# Fitting a minibinder to the sheet and helix of RsfS

A binder for the staphylococcal ribosomal silencing factor RsfS faces a surface of mixed chemistry. Aromatic and aliphatic side chains spread across a sheet and a neighbouring helix, with charged groups close by. The problem is to cover the greasy parts without leaving those charges cut off from water and unpaired.

Target sequence: MQVEQILDIAIKAVESKKAEEVISLNLEGIHDMADYFVICHGSNELQVQAIGRAVKEAADKEGINVSVFEGLNEARWILLDLSGVIVHIFHKDERGYYNIEKLYRDAPMKTYEEAY

Starting binder, 90 residues: HRRKVIIKKAESNFFTYEDLEKIAEKAVEAVRGKSRAKIVRLPLTLESGEKVNVTLLVLRKGNRYHIAVKRVDGEDDLEANWMDVEEVEQ

All structures and changes in binding described here are computed, and none has been checked by measurement. In each round, a script makes several substitutions in the baseline, the best design so far.

## The second and fourth strands

Round 1 makes R36M+R71Q+E79F, which is predicted to lose to the baseline on binding. Binder Met36 touches target Val68 instead of Asp81 and Gly84, and binder Gln71 loses the backbone hydrogen bond to target Tyr97. Binder Glu79 pairs with target Arg105, whereas phenylalanine finds no steady partner. The pose also shifts, so the blame is hard to divide.

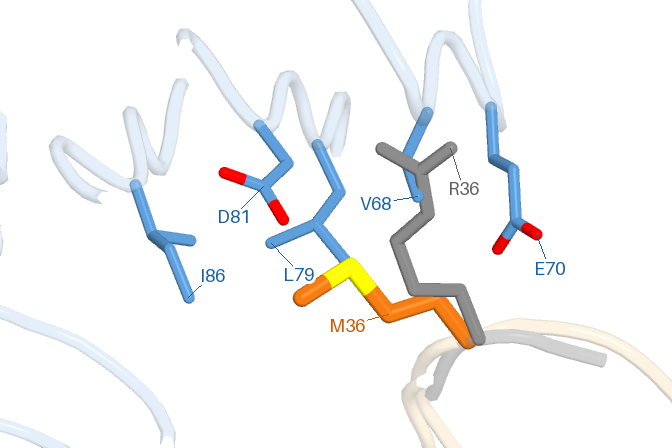
R36M near target Val68 and Asp81, with the old binder laid onto the new pose, the old side chain gray, the new one orange and target residues blue. Only one of the repeated predictions is pictured each time, with dashes for its possible hydrogen bonds; a bond that most other predictions lack is treated as absent in the text.

In round 2, the modelled affinity of A37Q+I39N+R41L+D77R comes out far behind. The variant has no reliable pose, so we can only read what it removes: binder Ala37 against target Ile86, binder Ile39 against target Trp77 and Leu79, and binder Asp77 paired with target Lys102. Polar amides on a greasy patch and a reversed charge are both plausible costs.

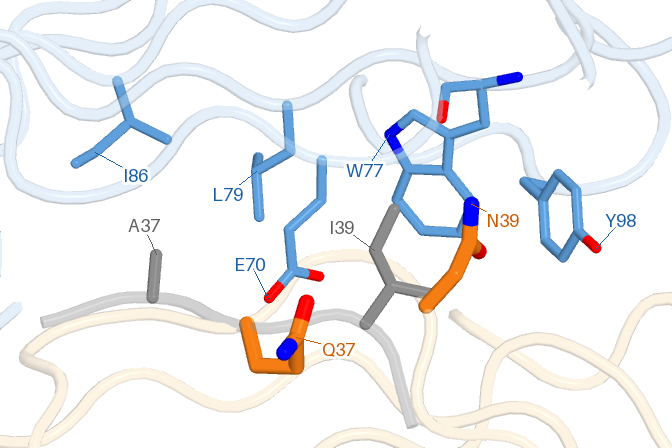
I39N and A37Q, laid onto the earlier design's pose, near target Glu70, Trp77, Leu79 and Ile86.

Under round 3's K70A+R71F+N81D, predicted binding is better. Where binder Lys70 lies against target Tyr97 and Tyr98, alanine meets target Trp77 and Ile100 and makes a main-chain hydrogen bond with Asn99. Binder Phe71 covers the two tyrosines, binder Asp81 only grazes target Leu103, and binder Leu57 gains target Phe37, Leu79 and Ile100. The shorter side chain at 70 may let the sheet settle closer, though no substitution is isolated. This becomes the baseline.

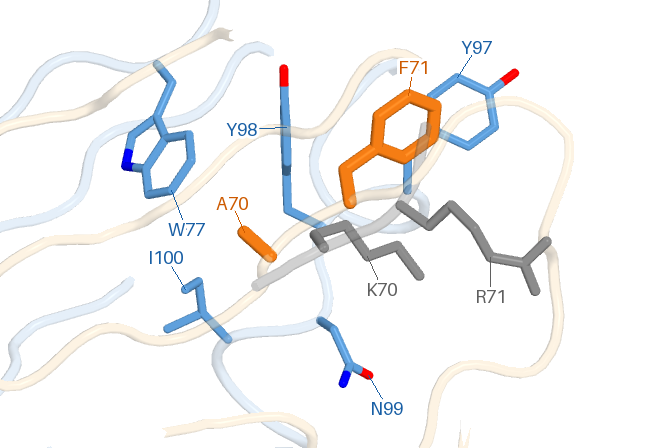
K70A and R71F among target Trp77, Tyr97, Tyr98, Asn99 and Ile100, with the old binder laid onto the new pose.

Round 4 examines H1R+K38R+F71R, and computed binding is essentially unaffected. Binder Arg38 keeps lysine's salt bridge to target Glu70, while binder residue 1 has no steady contact either way. Binder Arg71 lies on target Tyr97 and Tyr98 as phenylalanine does and adds a hydrogen bond to the Tyr97 backbone, so the ring seems dispensable. The baseline stays.

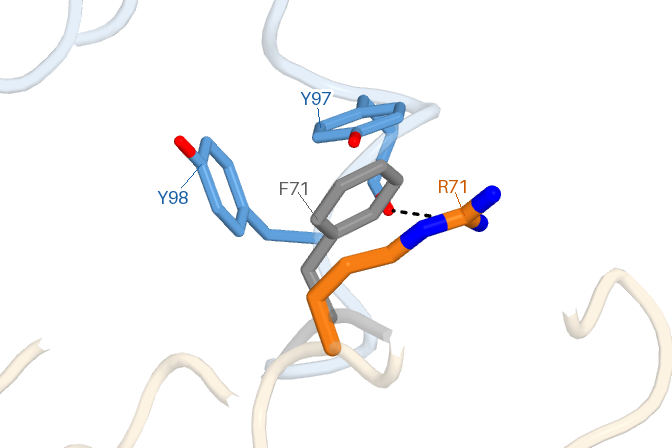
F71R beside target Tyr97 and Tyr98.

Round 5 tries R36Y+A37P+I39R, and the predicted effect is detrimental. Binder Tyr36 gives up a salt bridge to target Asp81, although binder Pro37 gains contact with the target's sheet. Binder Arg39 pairs with target Glu70 but loses isoleucine's backbone hydrogen bond to it, along with the contact to target Leu79. The new ion pair apparently does not repay the losses.

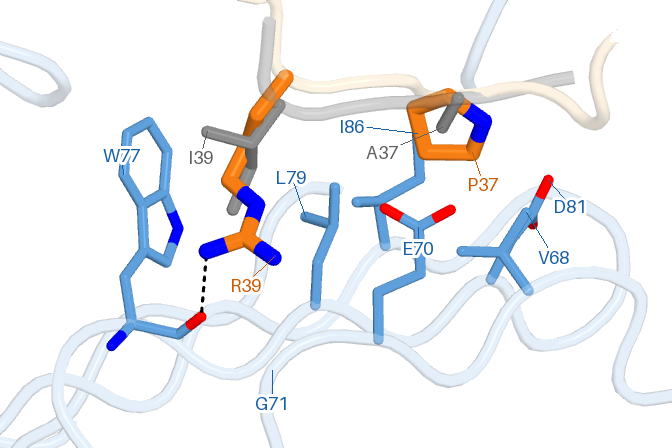
I39R and A37P with target Val68, Glu70, Trp77, Leu79, Asp81 and Ile86.

In round 6, K38R+F71R+D76H is expected to tie with the baseline on binding. The two binder arginines again preserve the contacts to target Glu70, Tyr97 and Tyr98. Binder residue 76 has no steady partner as aspartate or histidine, and nothing is carried forward.

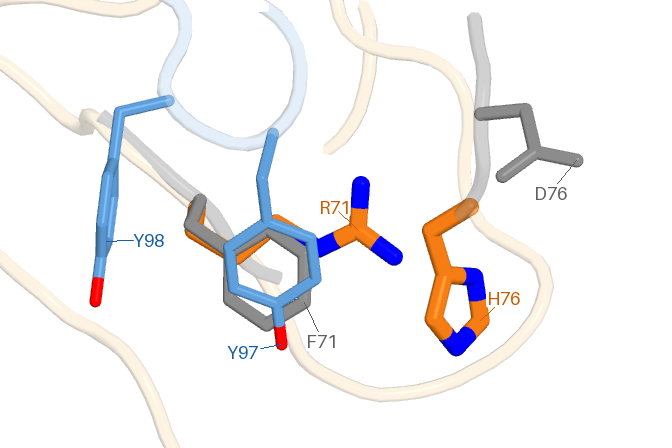
F71R and D76H, shown with target Tyr97 and Tyr98.

## The loops and the strands beside them

In round 7, the predicted affinity of H1R+R36G+K38R+F71R comes out ahead. Only R36G separates this from the tie in round 4, so in this background glycine earns the credit. It sacrifices the salt bridge to target Asp81, but neighbouring binder Ala37 now makes a backbone hydrogen bond to that aspartate and rests on target Ile86. Glycine's small size or backbone freedom probably helps the start of the strand seat itself. All four substitutions enter the baseline.

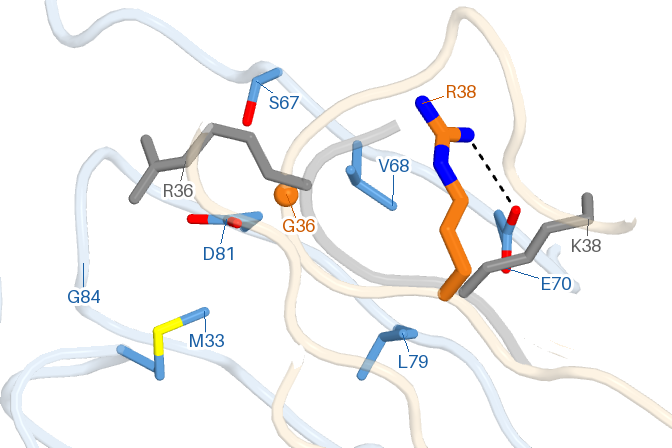
R36G and K38R near target Val68, Glu70, Leu79 and Asp81.

Under round 8's R38I+V69W+R71W, modelled binding is far worse. Binder Ile38 cannot form arginine's salt bridge to target Glu70. Binder Trp69 loses valine's already marginal contacts, and binder Trp71 covers target Tyr97 and Tyr98 without arginine's hydrogen bond. The backbone bonds from binder Ile39 to target Glu70 and binder Ala70 to target Asn99 also disappear, suggesting that both strands are disturbed.

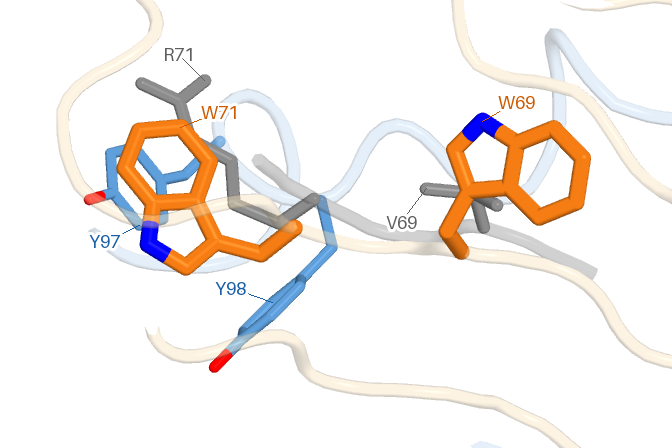
R71W and V69W, shown with target Tyr97 and Tyr98.

Round 9 examines R60L+Y65W+A80F, which diminishes predicted binding. Binder positions 60 and 65 only brush target Met33, before and after. The clearer change is at binder 80, where alanine sits against target Leu103 and phenylalanine merely skims it. Binder Ala68 loses that leucine too, so the ring may be too large for this corner.

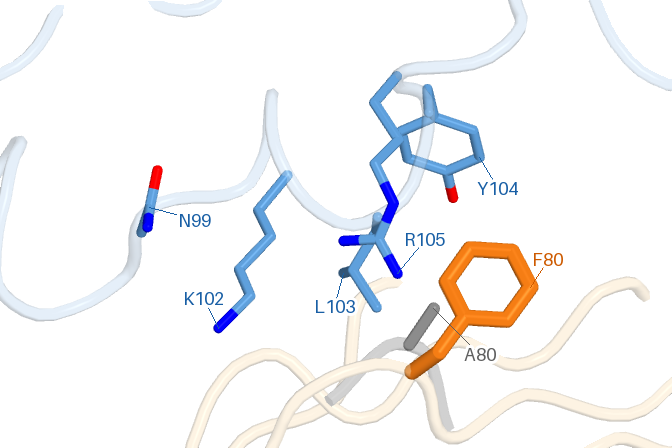
A80F near target Lys102, Leu103 and Arg105.

Round 10 tries L59F+R60W+L78Q+W82I, and the computed verdict is strongly detrimental. Locally, little looks amiss. Binder Phe59 keeps target Met33 and Phe37 and adds Ile86, binder Ile82 gains target Leu103, and contacts at binder 60 and 78 are unchanged. However, binder Ala37 loses target Ile86 and Asp81, and binder Ile39 loses its bond to target Glu70. The larger residue at 59 may be displacing the second strand.

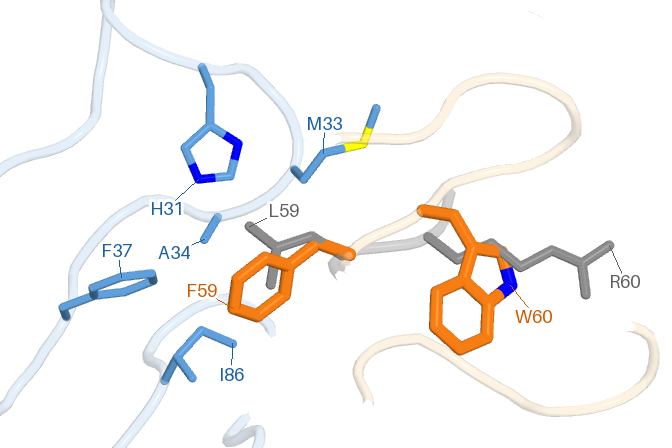
L59F and R60W with target Met33, Phe37 and Ile86.

In round 11, T55P+Y65Q+A70Q+E79D is predicted to lose heavily to the baseline. Binder Gln70 reaches the backbone of target Tyr97 but gives up alanine's contacts with target Trp77 and Asn99. Binder Asp79 keeps the salt bridge to target Lys102 yet also loses its backbone bond to Asn99. Contacts at binder 55 and 65 persist, though proline, lacking an amide hydrogen, could weaken its strand.

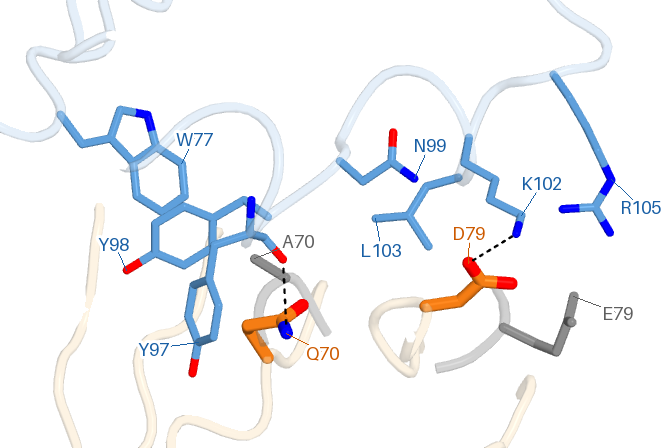
A70Q and E79D with target Trp77, Tyr97, Asn99 and Lys102.

In round 12, the computed affinity of G36Y+Y65F+D73L+W82Y falls far behind. Binder Tyr36 finds target Ser67, but binder Ala37 loses both contacts gained in round 7, consistent with a preference for glycine next door. Binder Leu73 also cannot supply aspartate's hydrogen bond to target Tyr97. Binder positions 65 and 82 offer little contact in either design.

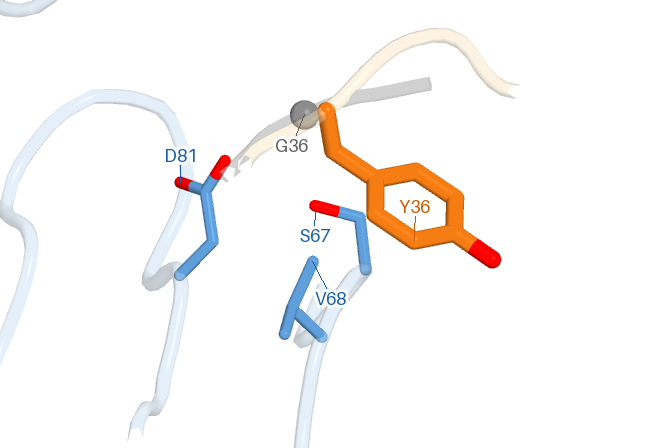
G36Y beside target Ser67, Val68 and Asp81.

## The hydrophobic centre and its rim

Under round 13's I39Y+R41H+L57A+A68R, predicted binding is far worse. No dependable pose emerges, so any explanation rests on the baseline. There, binder Leu57 spans target Phe37, Leu79, His88 and Ile100, a reach alanine lacks. Tyrosine at binder 39 may crowd target Trp77 and Leu79, arginine at binder 68 would bring charge to target Leu103, and binder Arg41 is no longer there to bond with target Tyr98.

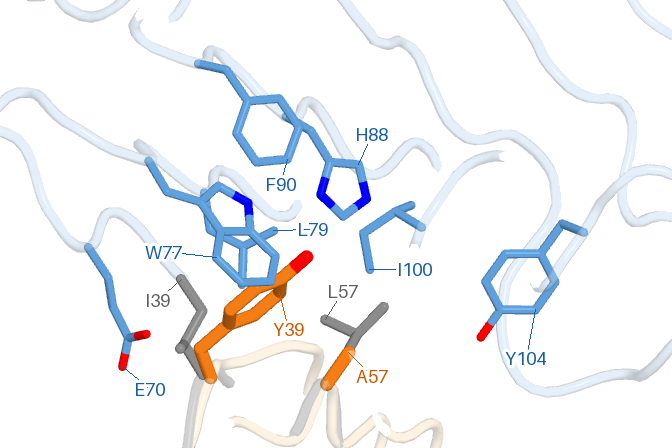
I39Y and L57A, laid onto the earlier design's pose, near target Trp77, Leu79, His88 and Ile100.

Round 14 examines R41Y+H66S+A70G, and modelled binding is greatly diminished. Binder His66 nestles among target His31, Met33 and Tyr104 and hydrogen-bonds to that tyrosine, while serine scarcely reaches them. Binder Gly70 keeps the main-chain bond to target Asn99 but has no methyl to offer target Trp77 and Tyr98. Binder Tyr41 loses the bond to Tyr98 as well. The interface is probably left underfilled.

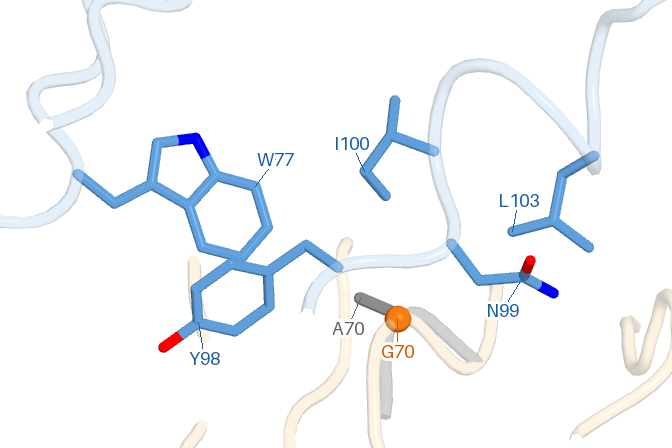
A70G among target Trp77, Tyr98, Asn99 and Ile100.

Round 15 tries A37I+R71A+D73H+A80T, with a detrimental predicted effect. Binder Ile37 touches more of the target's sheet but loses the backbone bond to target Asp81, and binder Ile39 loses its own to target Glu70. Binder Ala71 drops a hydrogen bond to target Tyr97, though binder His73 keeps one, and binder Thr80 only grazes target Leu103. Added hydrophobic contact seems a poor trade for these losses.

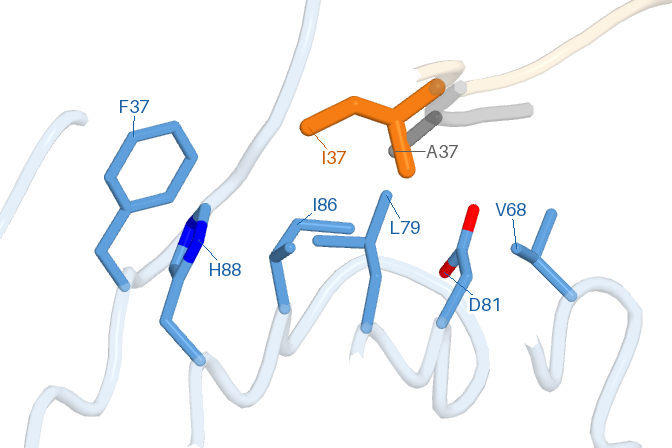
A37I with target Phe37, Val68, Leu79, Asp81 and Ile86.

In round 16, A37E+R38E+R41H+A68F is expected to lose on binding by a wide margin. Binder Glu37 sits near target Asp81, and binder Glu38 faces target Glu70, so a hydrogen bond and a salt bridge give way to like charges. Repulsion is the natural suspect. However, binder His41 also loses the bond to target Tyr98, and binder Phe68 takes up contact with target Tyr104 as binder His66 loses its packing there.

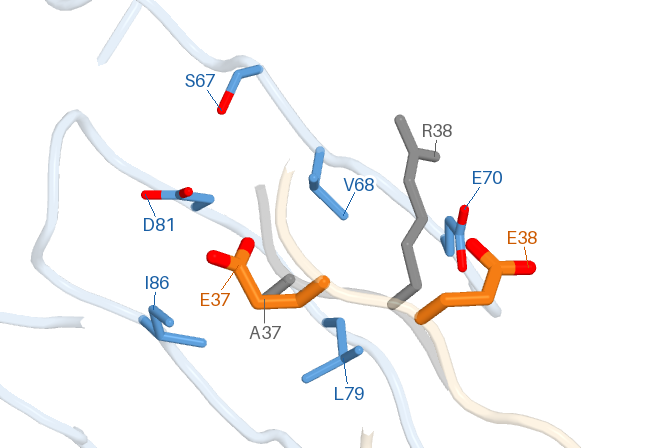
A37E and R38E near target Glu70, Asp81 and Ile86.

In round 17, the predicted affinity of Y17R+A70V+L78V comes out behind. Binder residue 17 has no steady contact, and binder Val78 retains the backbone bond to target Lys102. Binder Val70 adds target Ile100 but loses the main-chain bond to Asn99, while binder Glu79 lets go of target Asn99 and Lys102. Even valine's modest branching may hold the strand too far out.

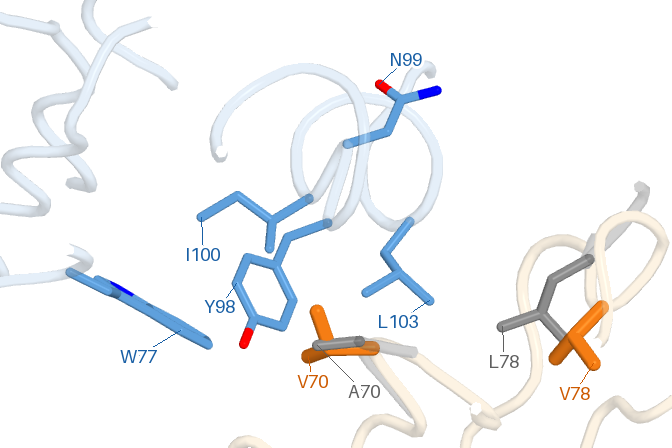
A70V and L78V with target Trp77, Tyr98, Asn99, Ile100 and Leu103.

## The whole interface

The best design comes from round 7 and is predicted to bind far better than the start, with a confidently modelled interface. It carries H1R+R36G+K38R+K70A+N81D, with binder position 71 back at its original arginine.

Final binder: RRRKVIIKKAESNFFTYEDLEKIAEKAVEAVRGKSGARIVRLPLTLESGEKVNVTLLVLRKGNRYHIAVARVDGEDDLEADWMDVEEVEQ

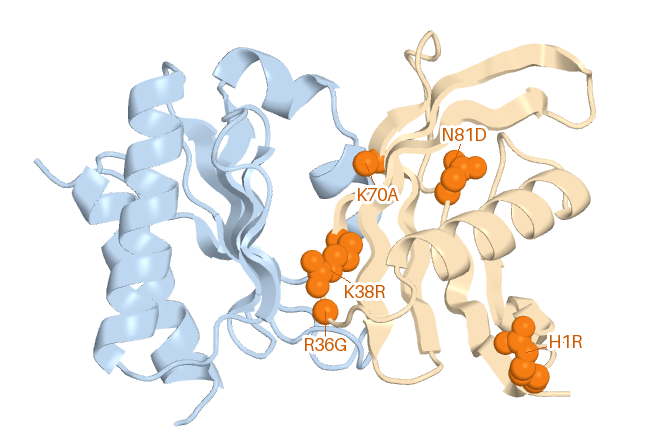
The final complex, with the target pale blue, the binder pale orange and side chains that differ from the start as orange spheres.

The predictions favor a centre of medium-sized aliphatic side chains, with binder Ile39, Leu57 and Leu59 together covering target Met33, Phe37, Trp77, Leu79 and Ile100. Around it they favor small binder residues: glycine at 36 and alanine at 37, 68, 70 and 80. These appear to allow close approach to target Leu103 and backbone hydrogen bonds to target Asp81, Glu70 and Asn99. Only the glycine's benefit is isolated, and the rest is inferred from combined substitutions.

At the rim, the favored pattern is lysine or arginine at binder 38 for target Glu70, glutamate at binder 79 for target Lys102, and histidine at binder 66 for target Tyr104. Binder Arg41, Arg71 and Asp73 supply hydrogen bonds to target Tyr97 and Tyr98, although phenylalanine also serves at 71. The predictions argue against placing acids opposite target Glu70 and Asp81, shrinking the hydrophobic centre or making it polar, and adding bulk that gains side-chain contact at the expense of backbone hydrogen bonds.